The binder covers a helical face of its target, a RelE/StbE family mRNA interferase toxin from a type II toxin-antitoxin system of the Parcubacteria group, along with the loops nearby. This surface mixes charged side chains with small nonpolar ones. Nothing here is measured in a laboratory: every structure and every outcome is a computer prediction.

Target sequence: MVRPIRRVDTSARFEKEFRRLAKHLQKLAEKKDAVFRADAFHPSLETHKLGGALKDDWAYSVNQQYRVHFYFADDHTVVYVSIGTHEIYK

Starting binder, a 117-residue nanobody: QVQLVESGGGLVQAGDSLRLSCAASGRTSSTVYMGWFRQAPGKERERVASIILDDSLTDYADSVKGRFTISRDNAKRTLYLQMNTLKPEDTAVYYCAAYAFGGNQYWGQGTQVTVSS

Here is the predicted structure of the unmutated complex.
């Protein structure tokens, strides 16, 4: 069940990783963030639950290689934990 | 910095059609996503239809698929919602929204749609 996303907070880890991205990836991530806030389960994001040690966390795709790792802090608030290639999250 | 003004709401009977318009003005170049949302009395606001502007990718809530169509007129900077085969459960205030780079979001004042049986 999807709820509106009214607030996104970022971790220090996410902010550091975001600043190290190439500029075109920063712009793409900002585009995906706007889509995510409007519709967290928009098909273009491929939003999915993570497994294993991260079973209460989620990810969505920036592109084929890069994802945003996040969790819900409450019904309408999300915390972005990390951004990077999907292999880092396994 | 973006102003949105909805129009086209009204009172109609079940089975009728309506076309909602959302005129966008101001600094619209950073807008990524536009959509229609609705809120019925006593319910939470829900997404009805959306469009990602640069690739024209649309998506719809299940409750309106096949009946509603979102579209844009780039020349007029206007977003539309064509609502066909209206049902009493479509009764709500309909809002236009725009989401931009940097997390900014903009909302219109809403237009009432009332569908009588």
């Amino acid at each position: 069940m999807v709820r509106p996303i009214r607030r996104v907070d970022t971790s220090a880890r996410f902010e550091k990783e975001f600043r190290r991205l190439a500029k075109h990836l920063q712009k793409l991530a900002e585009k995906k963030d706007a889509v995510f806030r409007a519709d967290a389960f928009h098909p273009s994001l491929e939003t999915h639950k993570l497994g294993g040690a991260l079973k209460d966390d989620w990810a969505y795709s920036v592109n084929q290689q890069y994802r945003v790792h996040f969790y819900f802090a409450d019904d309408h608030t999300v915390v972005y934990v990390s951004i990077g290639t999907h292999e880092i999250y396994k | 910095q973006v102003q949105l003004v909805e129009s086209g709401g009204g009172l109609v009977q079940a089975g009728d059609s309506l076309r909602l318009s959302c005129a966008a003005s101001g600094r619209t170049s950073s807008t990524v996503y536009m959509g229609w949302f609705r809120q019925a009395p006593g319910k939470e606001r829900e997404r009805v239809a959306s469009i990602i502007l640069d690739d024209s990718l649309t998506d719809y809530a299940d409750s309106v698929k096949g009946r509603f169509t979102i579209s844009r007129d780039n020349a007029k900077r206007t977003l539309y919602l064509q609502m066909n085969t209206l049902k009493p459960e479509d009764t709500a205030v309909y809002y236009c929204a725009a989401y931009a780079f940097g997390g900014n979001q903009y909302w219109g004042q809403g237009t009432q749609v009332t569908v009588s049986s």

Numbering runs sequentially along each chain rather than by an antibody scheme. Each candidate makes replacements in the reference, the best binder so far.

## Candidate 1: I52V

Binder I52, in CDR2, rests against target V35 and H42. Does I52V strengthen or weaken the modelled complex?

Prediction: It weakens it, leaving no reliable pose. Valine is one carbon shorter and may not reach far enough. The starting design remains the reference.

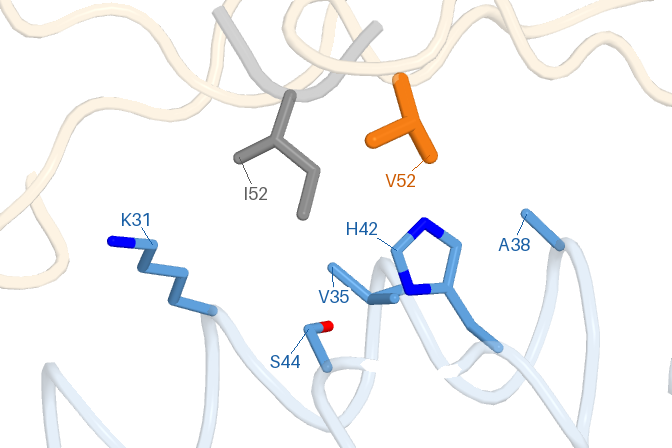
I52V near target V35 and H42, with the old side chain gray, the new one orange and target residues blue. Throughout, dashed lines are the polar contacts of just the one model drawn; the text counts only contacts that most of the models share.

## Candidate 2: S50Y and Y99N

Binder S50, in CDR2, grazes target H42, while Y99, in CDR3, lies against target R37 and A38. Predict the consequence of S50Y with Y99N for target engagement.

Prediction: Probably weaker engagement, with no dependable pose. Crowding at 50 or losing the ring at 99 could be responsible.

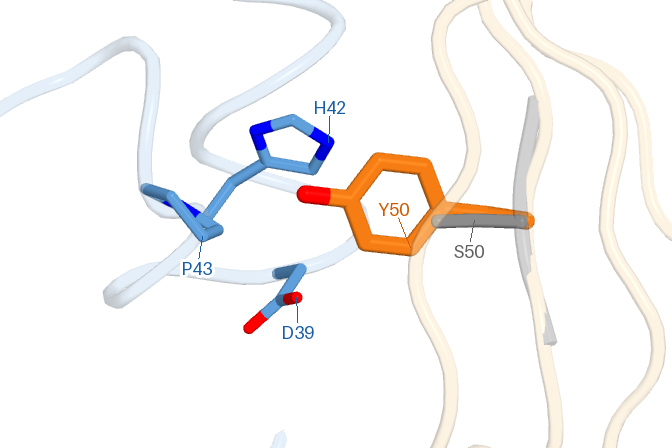
S50Y near target D39, H42 and P43, with the variant laid onto the reference pose.

## Candidate 3: A100T and F101M

In CDR3, A100 just touches target A34, and F101 packs against target E30 and K31. Does the A100T, F101M variant lose predicted affinity?

Prediction: No, it gains a great deal. M101 keeps both contacts and adds target K27, T100 still brushes A34, and binder Y99 now meets A34 too. Flexible methionine may suit the nonpolar stems of these charged residues, though this pair alone cannot assign credit. Both replacements enter the reference.

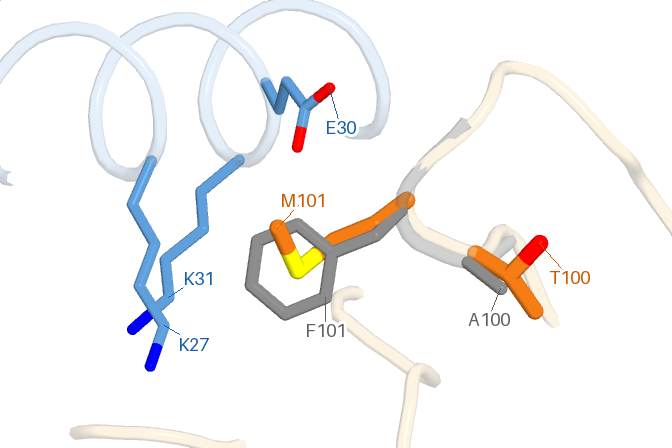
F101M and A100T near target K27, E30 and K31.

## Candidate 4: S50G

Binder S50 makes only glancing contact with target H42. Does S50G push computed affinity up or down?

Prediction: Up. G50 has no steady target contact, but binder D59 leaves target P43 to pack against H42 and hydrogen-bond with it. Removing the side chain may make room for that arrangement. S50G is carried forward.

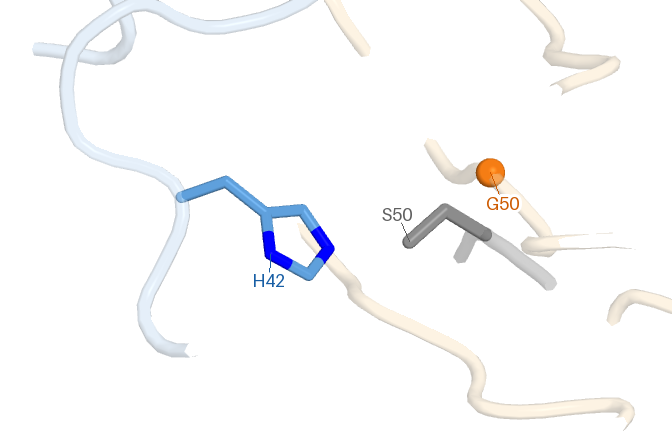
S50G near target H42.

## Candidate 5: L57G and G102V

Binder L57, in CDR2, skims target H42 and S44, and G102, in CDR3, skims target E30. Do L57G and G102V strengthen or weaken the modelled complex?

Prediction: They weaken it greatly, and no trustworthy pose emerges. Such light contacts do not explain this, although moving glycines could disturb either loop's shape.

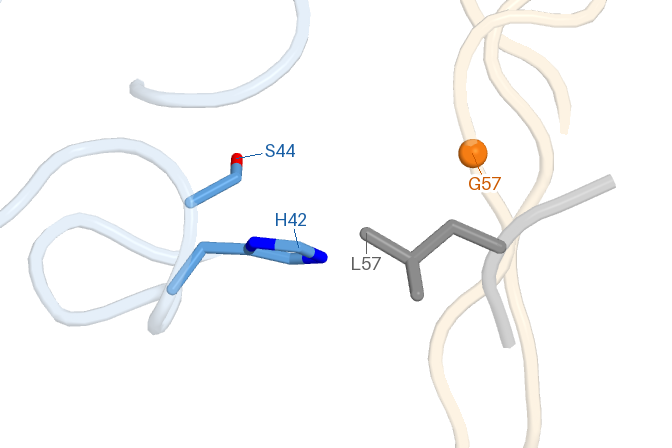
L57G near target H42 and S44.

## Candidate 6: Y99F

Binder Y99 now covers target A34, R37 and A38. What does Y99F do to target engagement?

Prediction: Probably stronger engagement. F99 keeps all three contacts. In the binder framework, F37 gains target A38, while R47 packs against target D39 and forms a backbone hydrogen bond with target V2. A ring without a hydroxyl may settle better on this alanine-rich patch. Y99F joins the reference.

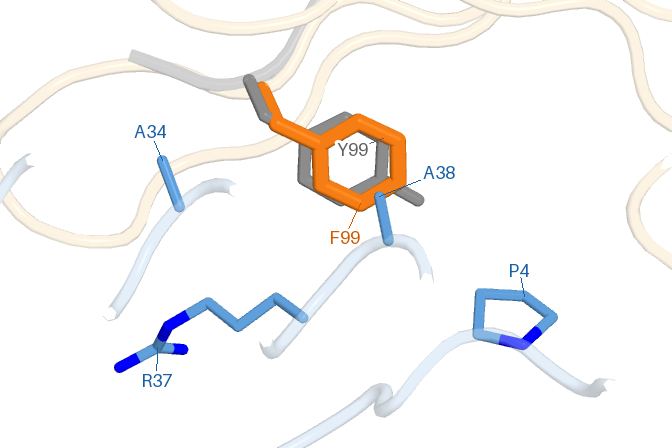
Y99F near target P4, A34, R37 and A38.

## Candidate 7: D54E

Binder D54, in CDR2, forms a salt bridge with target K31. Does the D54E variant lose predicted affinity?

Prediction: No, affinity is roughly preserved. E54 makes the same bridge, suggesting that charge matters more than length here. The reference keeps D54.

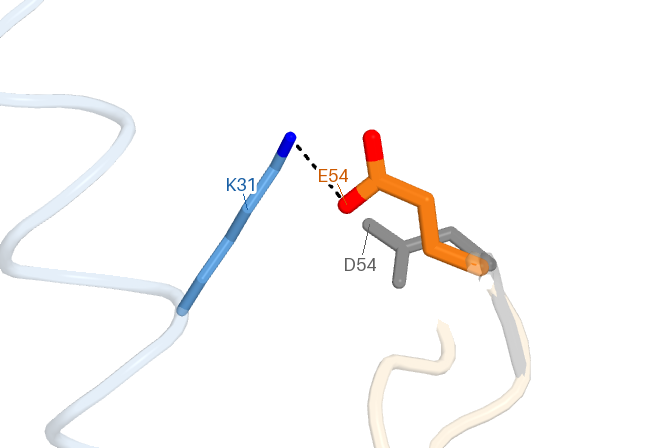
D54E near target K31.

## Candidate 8: Q105H

Binder Q105, in CDR3, hydrogen-bonds to the backbone of target I5. Would you expect Q105H to move affinity up or down?

Prediction: Far down. H105 loses the bond and only grazes target R6, while binder F37 parts from target A38. The ring probably cannot place a bonding group where glutamine's flexible amide does.

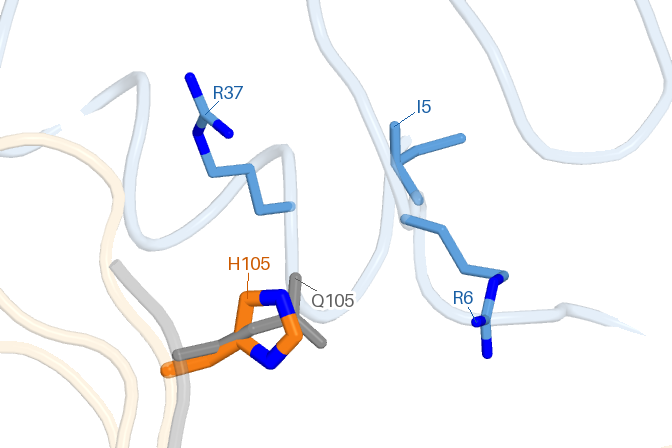
Q105H near target I5, R6 and R37.

## Candidate 9: D54Y

Binder D54 pairs its negative charge with target K31. Does D54Y strengthen or weaken the modelled complex?

Prediction: It weakens it. Y54 lies against K31, but that packing apparently cannot make up for the salt bridge.

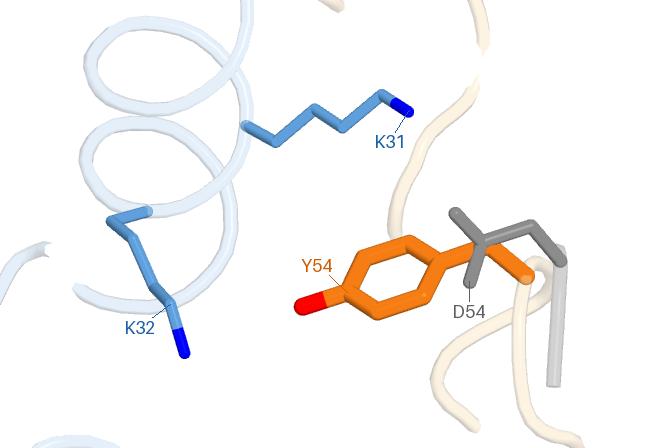
D54Y near target K31 and K32.

## Candidate 10: V32A and D54T

Binder V32, in CDR1, sits against target K31 and A34, and D54 bridges to that same lysine. Predict how V32A with D54T affects target engagement.

Prediction: Probably weaker engagement. A32 retains only K31, and T54 trades the salt bridge for packing and a hydrogen bond. Binder Y33 gains target H42, but binder R47 loses its packing against target D39. Either the smaller side chain or the missing charge could be the cause.

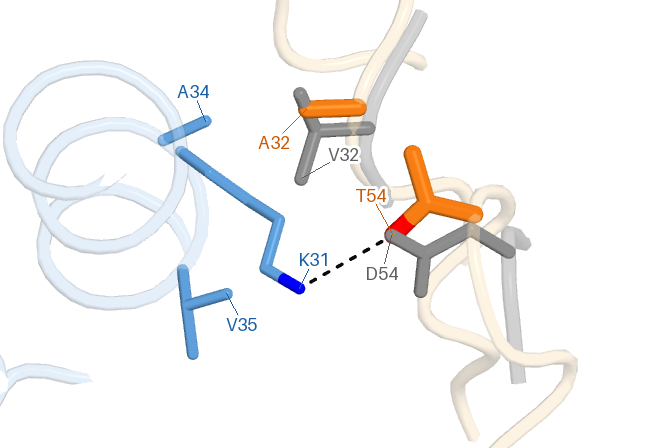
V32A and D54T near target K31, A34 and V35.

## Candidate 11: G103D

The backbone of binder G103, in CDR3, hydrogen-bonds to target R37. Does the G103D variant lose predicted affinity?

Prediction: Yes, much is lost. D103 packs and forms a salt bridge with R37, but gives up the backbone bond and approaches the negative target D33. Binder I52 gains target H42, while binder F37 loses target A38. Repulsion, or simply having a side chain here, may outweigh the new bridge.

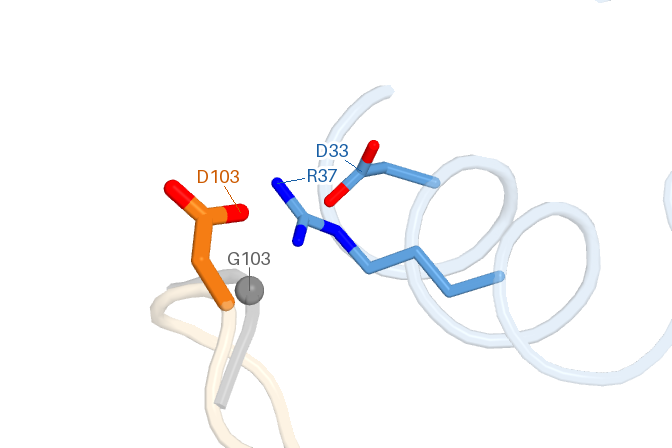
G103D near target D33 and R37.

## Candidate 12: Y33W

Binder Y33, in CDR1, rests on target A38. Does Y33W raise or lower computed affinity?

Prediction: It lowers it sharply. W33 still meets A38, but three other binder contacts disappear: F37 with target A38, F99 with target A34, and the R47 backbone bond to target V2. The larger ring may wedge the surfaces apart.

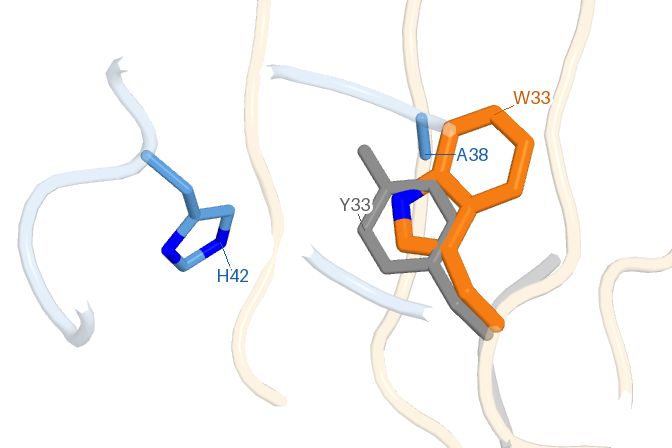
Y33W near target A38 and H42.

## Candidate 13: I52K and T100I

In the reference, binder I52 contacts target V35, and T100 brushes target A34. Do I52K and T100I strengthen or weaken the modelled complex?

Prediction: They weaken it severely, leaving the pose uncertain. A charge facing nonpolar V35 is a plausible cause, but so is added bulk at 100.

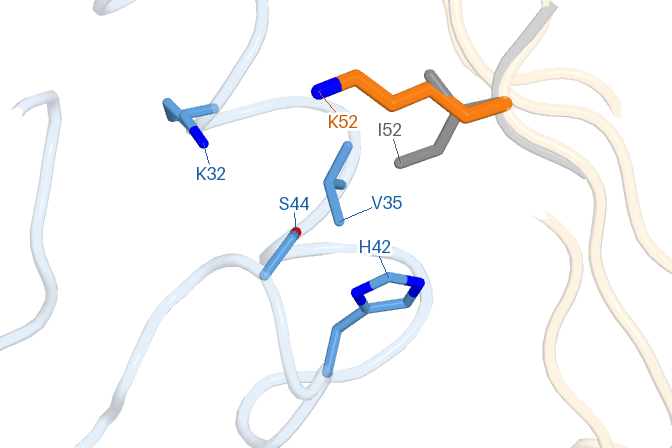
I52K near target K32, V35, H42 and S44, with the variant laid onto the reference pose.

## Candidate 14: I52L and D54N

Binder I52 and D54 meet target V35 and K31, respectively. What follows for target engagement from I52L with D54N?

Prediction: Probably much weaker engagement. Both new residues barely reach those partners, and binder R47 loses its bond to target V2 and its packing against D39. Size is conserved, so altered branching, lost charge or both may be responsible.

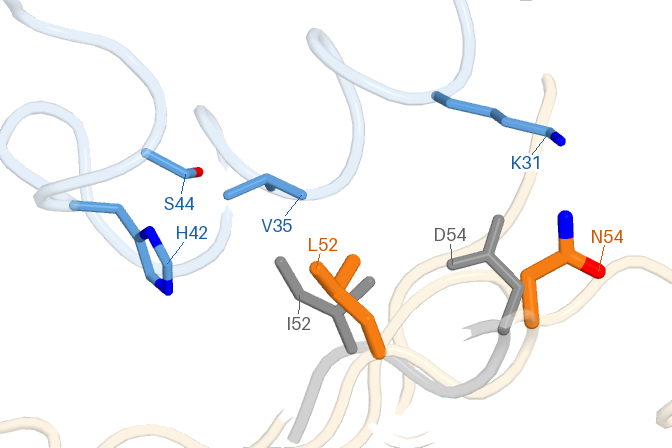
I52L and D54N near target K31, V35, H42 and S44.

## Candidate 15: T100R

Binder T100 lightly touches target A34. Does the T100R variant lose predicted affinity?

Prediction: Yes, heavily, and no convincing pose remains. Arginine may be too large for this position, and it brings positive charge toward a helix bearing target K27 and K31.

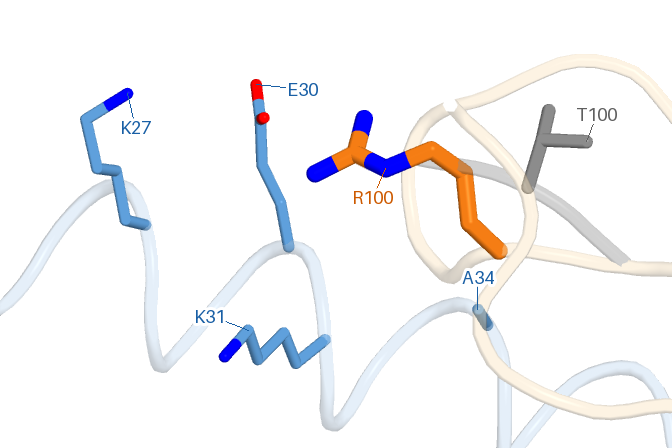
T100R near target K27, E30, K31 and A34, with the variant laid onto the reference pose.

## Candidate 16: M101F

Binder M101 spans target K27, E30 and K31. In your view, does M101F send computed affinity up or down?

Prediction: Far down. F101 keeps E30 and K31 but misses K27. This isolated reversal suggests that methionine's flexible reach contributed substantially in candidate 3, while leaving the value of A100T unsettled.

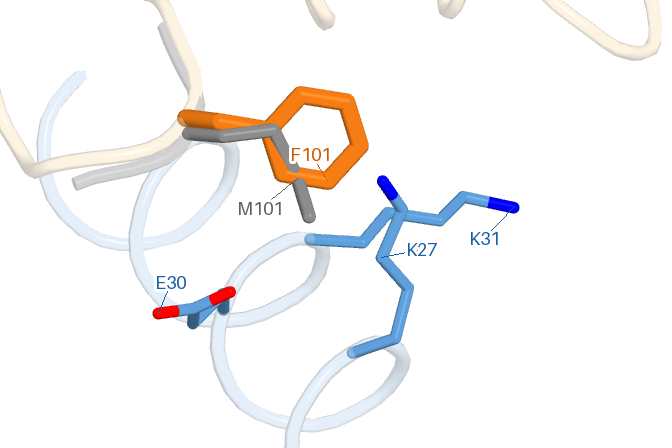
M101F near target K27, E30 and K31.

## Candidate 17: I52Y and G103Y

Binder I52 lies against target V35, and the G103 backbone bonds to target R37. Do I52Y and G103Y strengthen or weaken the modelled complex?

Prediction: They weaken it greatly, with no credible pose. Either ring could crowd the interface, and their effects cannot be separated.

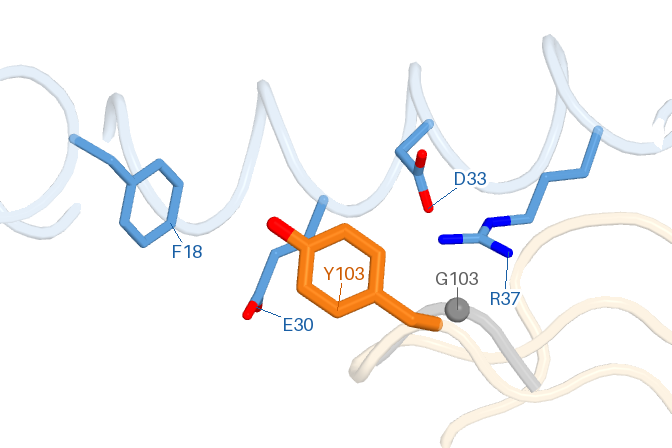
G103Y near target F18, E30, D33 and R37.

## Candidate 18: I52H

Binder I52 offers a branched, nonpolar surface to target V35. Predict the effect of I52H on target engagement.

Prediction: Probably much weaker engagement. H52 only grazes target V35 and H42. Binder Y33 picks up both, and binder R47 reaches H42, but binder V32, F37 and R47 lose contacts with target A34, P4 and V2, respectively. As with the other replacements here, isoleucine's particular shape seems hard to match.

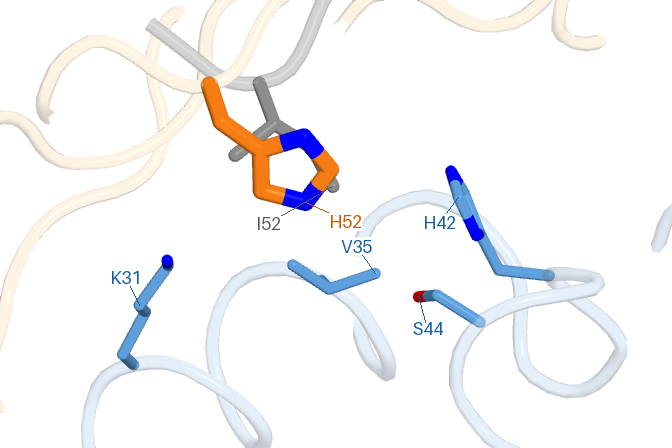
I52H near target K31, V35, H42 and S44.

## What this target wants

The best design is candidate 6, carrying S50G, Y99F, A100T and F101M. Its interface is confidently modelled, and it is predicted to bind far better than the starting nanobody.

Final sequence: QVQLVESGGGLVQAGDSLRLSCAASGRTSSTVYMGWFRQAPGKERERVAGIILDDSLTDYADSVKGRFTISRDNAKRTLYLQMNTLKPEDTAVYYCAAFTMGGNQYWGQGTQVTVSS

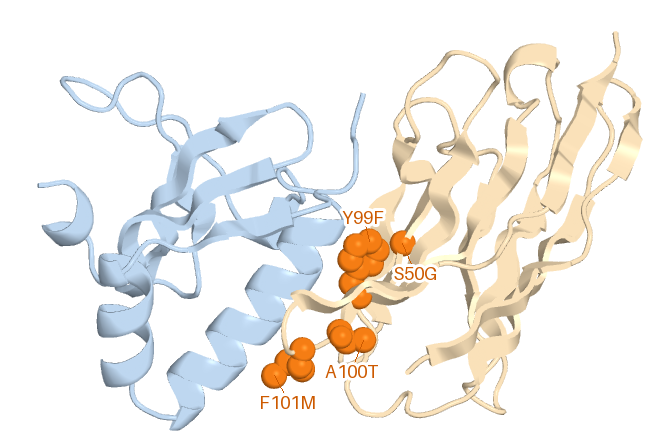
The final complex, with the target pale blue, the binder pale orange and side chains that differ from the start as orange spheres.

Along the target helix, the predictions favor closely fitted nonpolar side chains: binder M101 across K27, E30 and K31, F99 over A34, R37 and A38, and I52 against V35. Binder V32 and Y33 complete this patch.

Among polar contacts, they favor an acid at binder 54 for target K31, glutamine at 105 for the target I5 backbone, and glycine at 103 for a backbone bond to target R37. Glycine at binder 50 appears to let D59 engage target H42. Framework residues F37, E44, R47 and W107 cover the target's N-terminus, with R47 also bridging to target D39, though none was varied.

The predictions argue against a larger ring at binder 33, arginine at 100, phenylalanine at 101, a neutral residue at 54, and replacing I52, G103 or Q105. A new contact, even a salt bridge, is not expected to help if it displaces those already holding the interface together.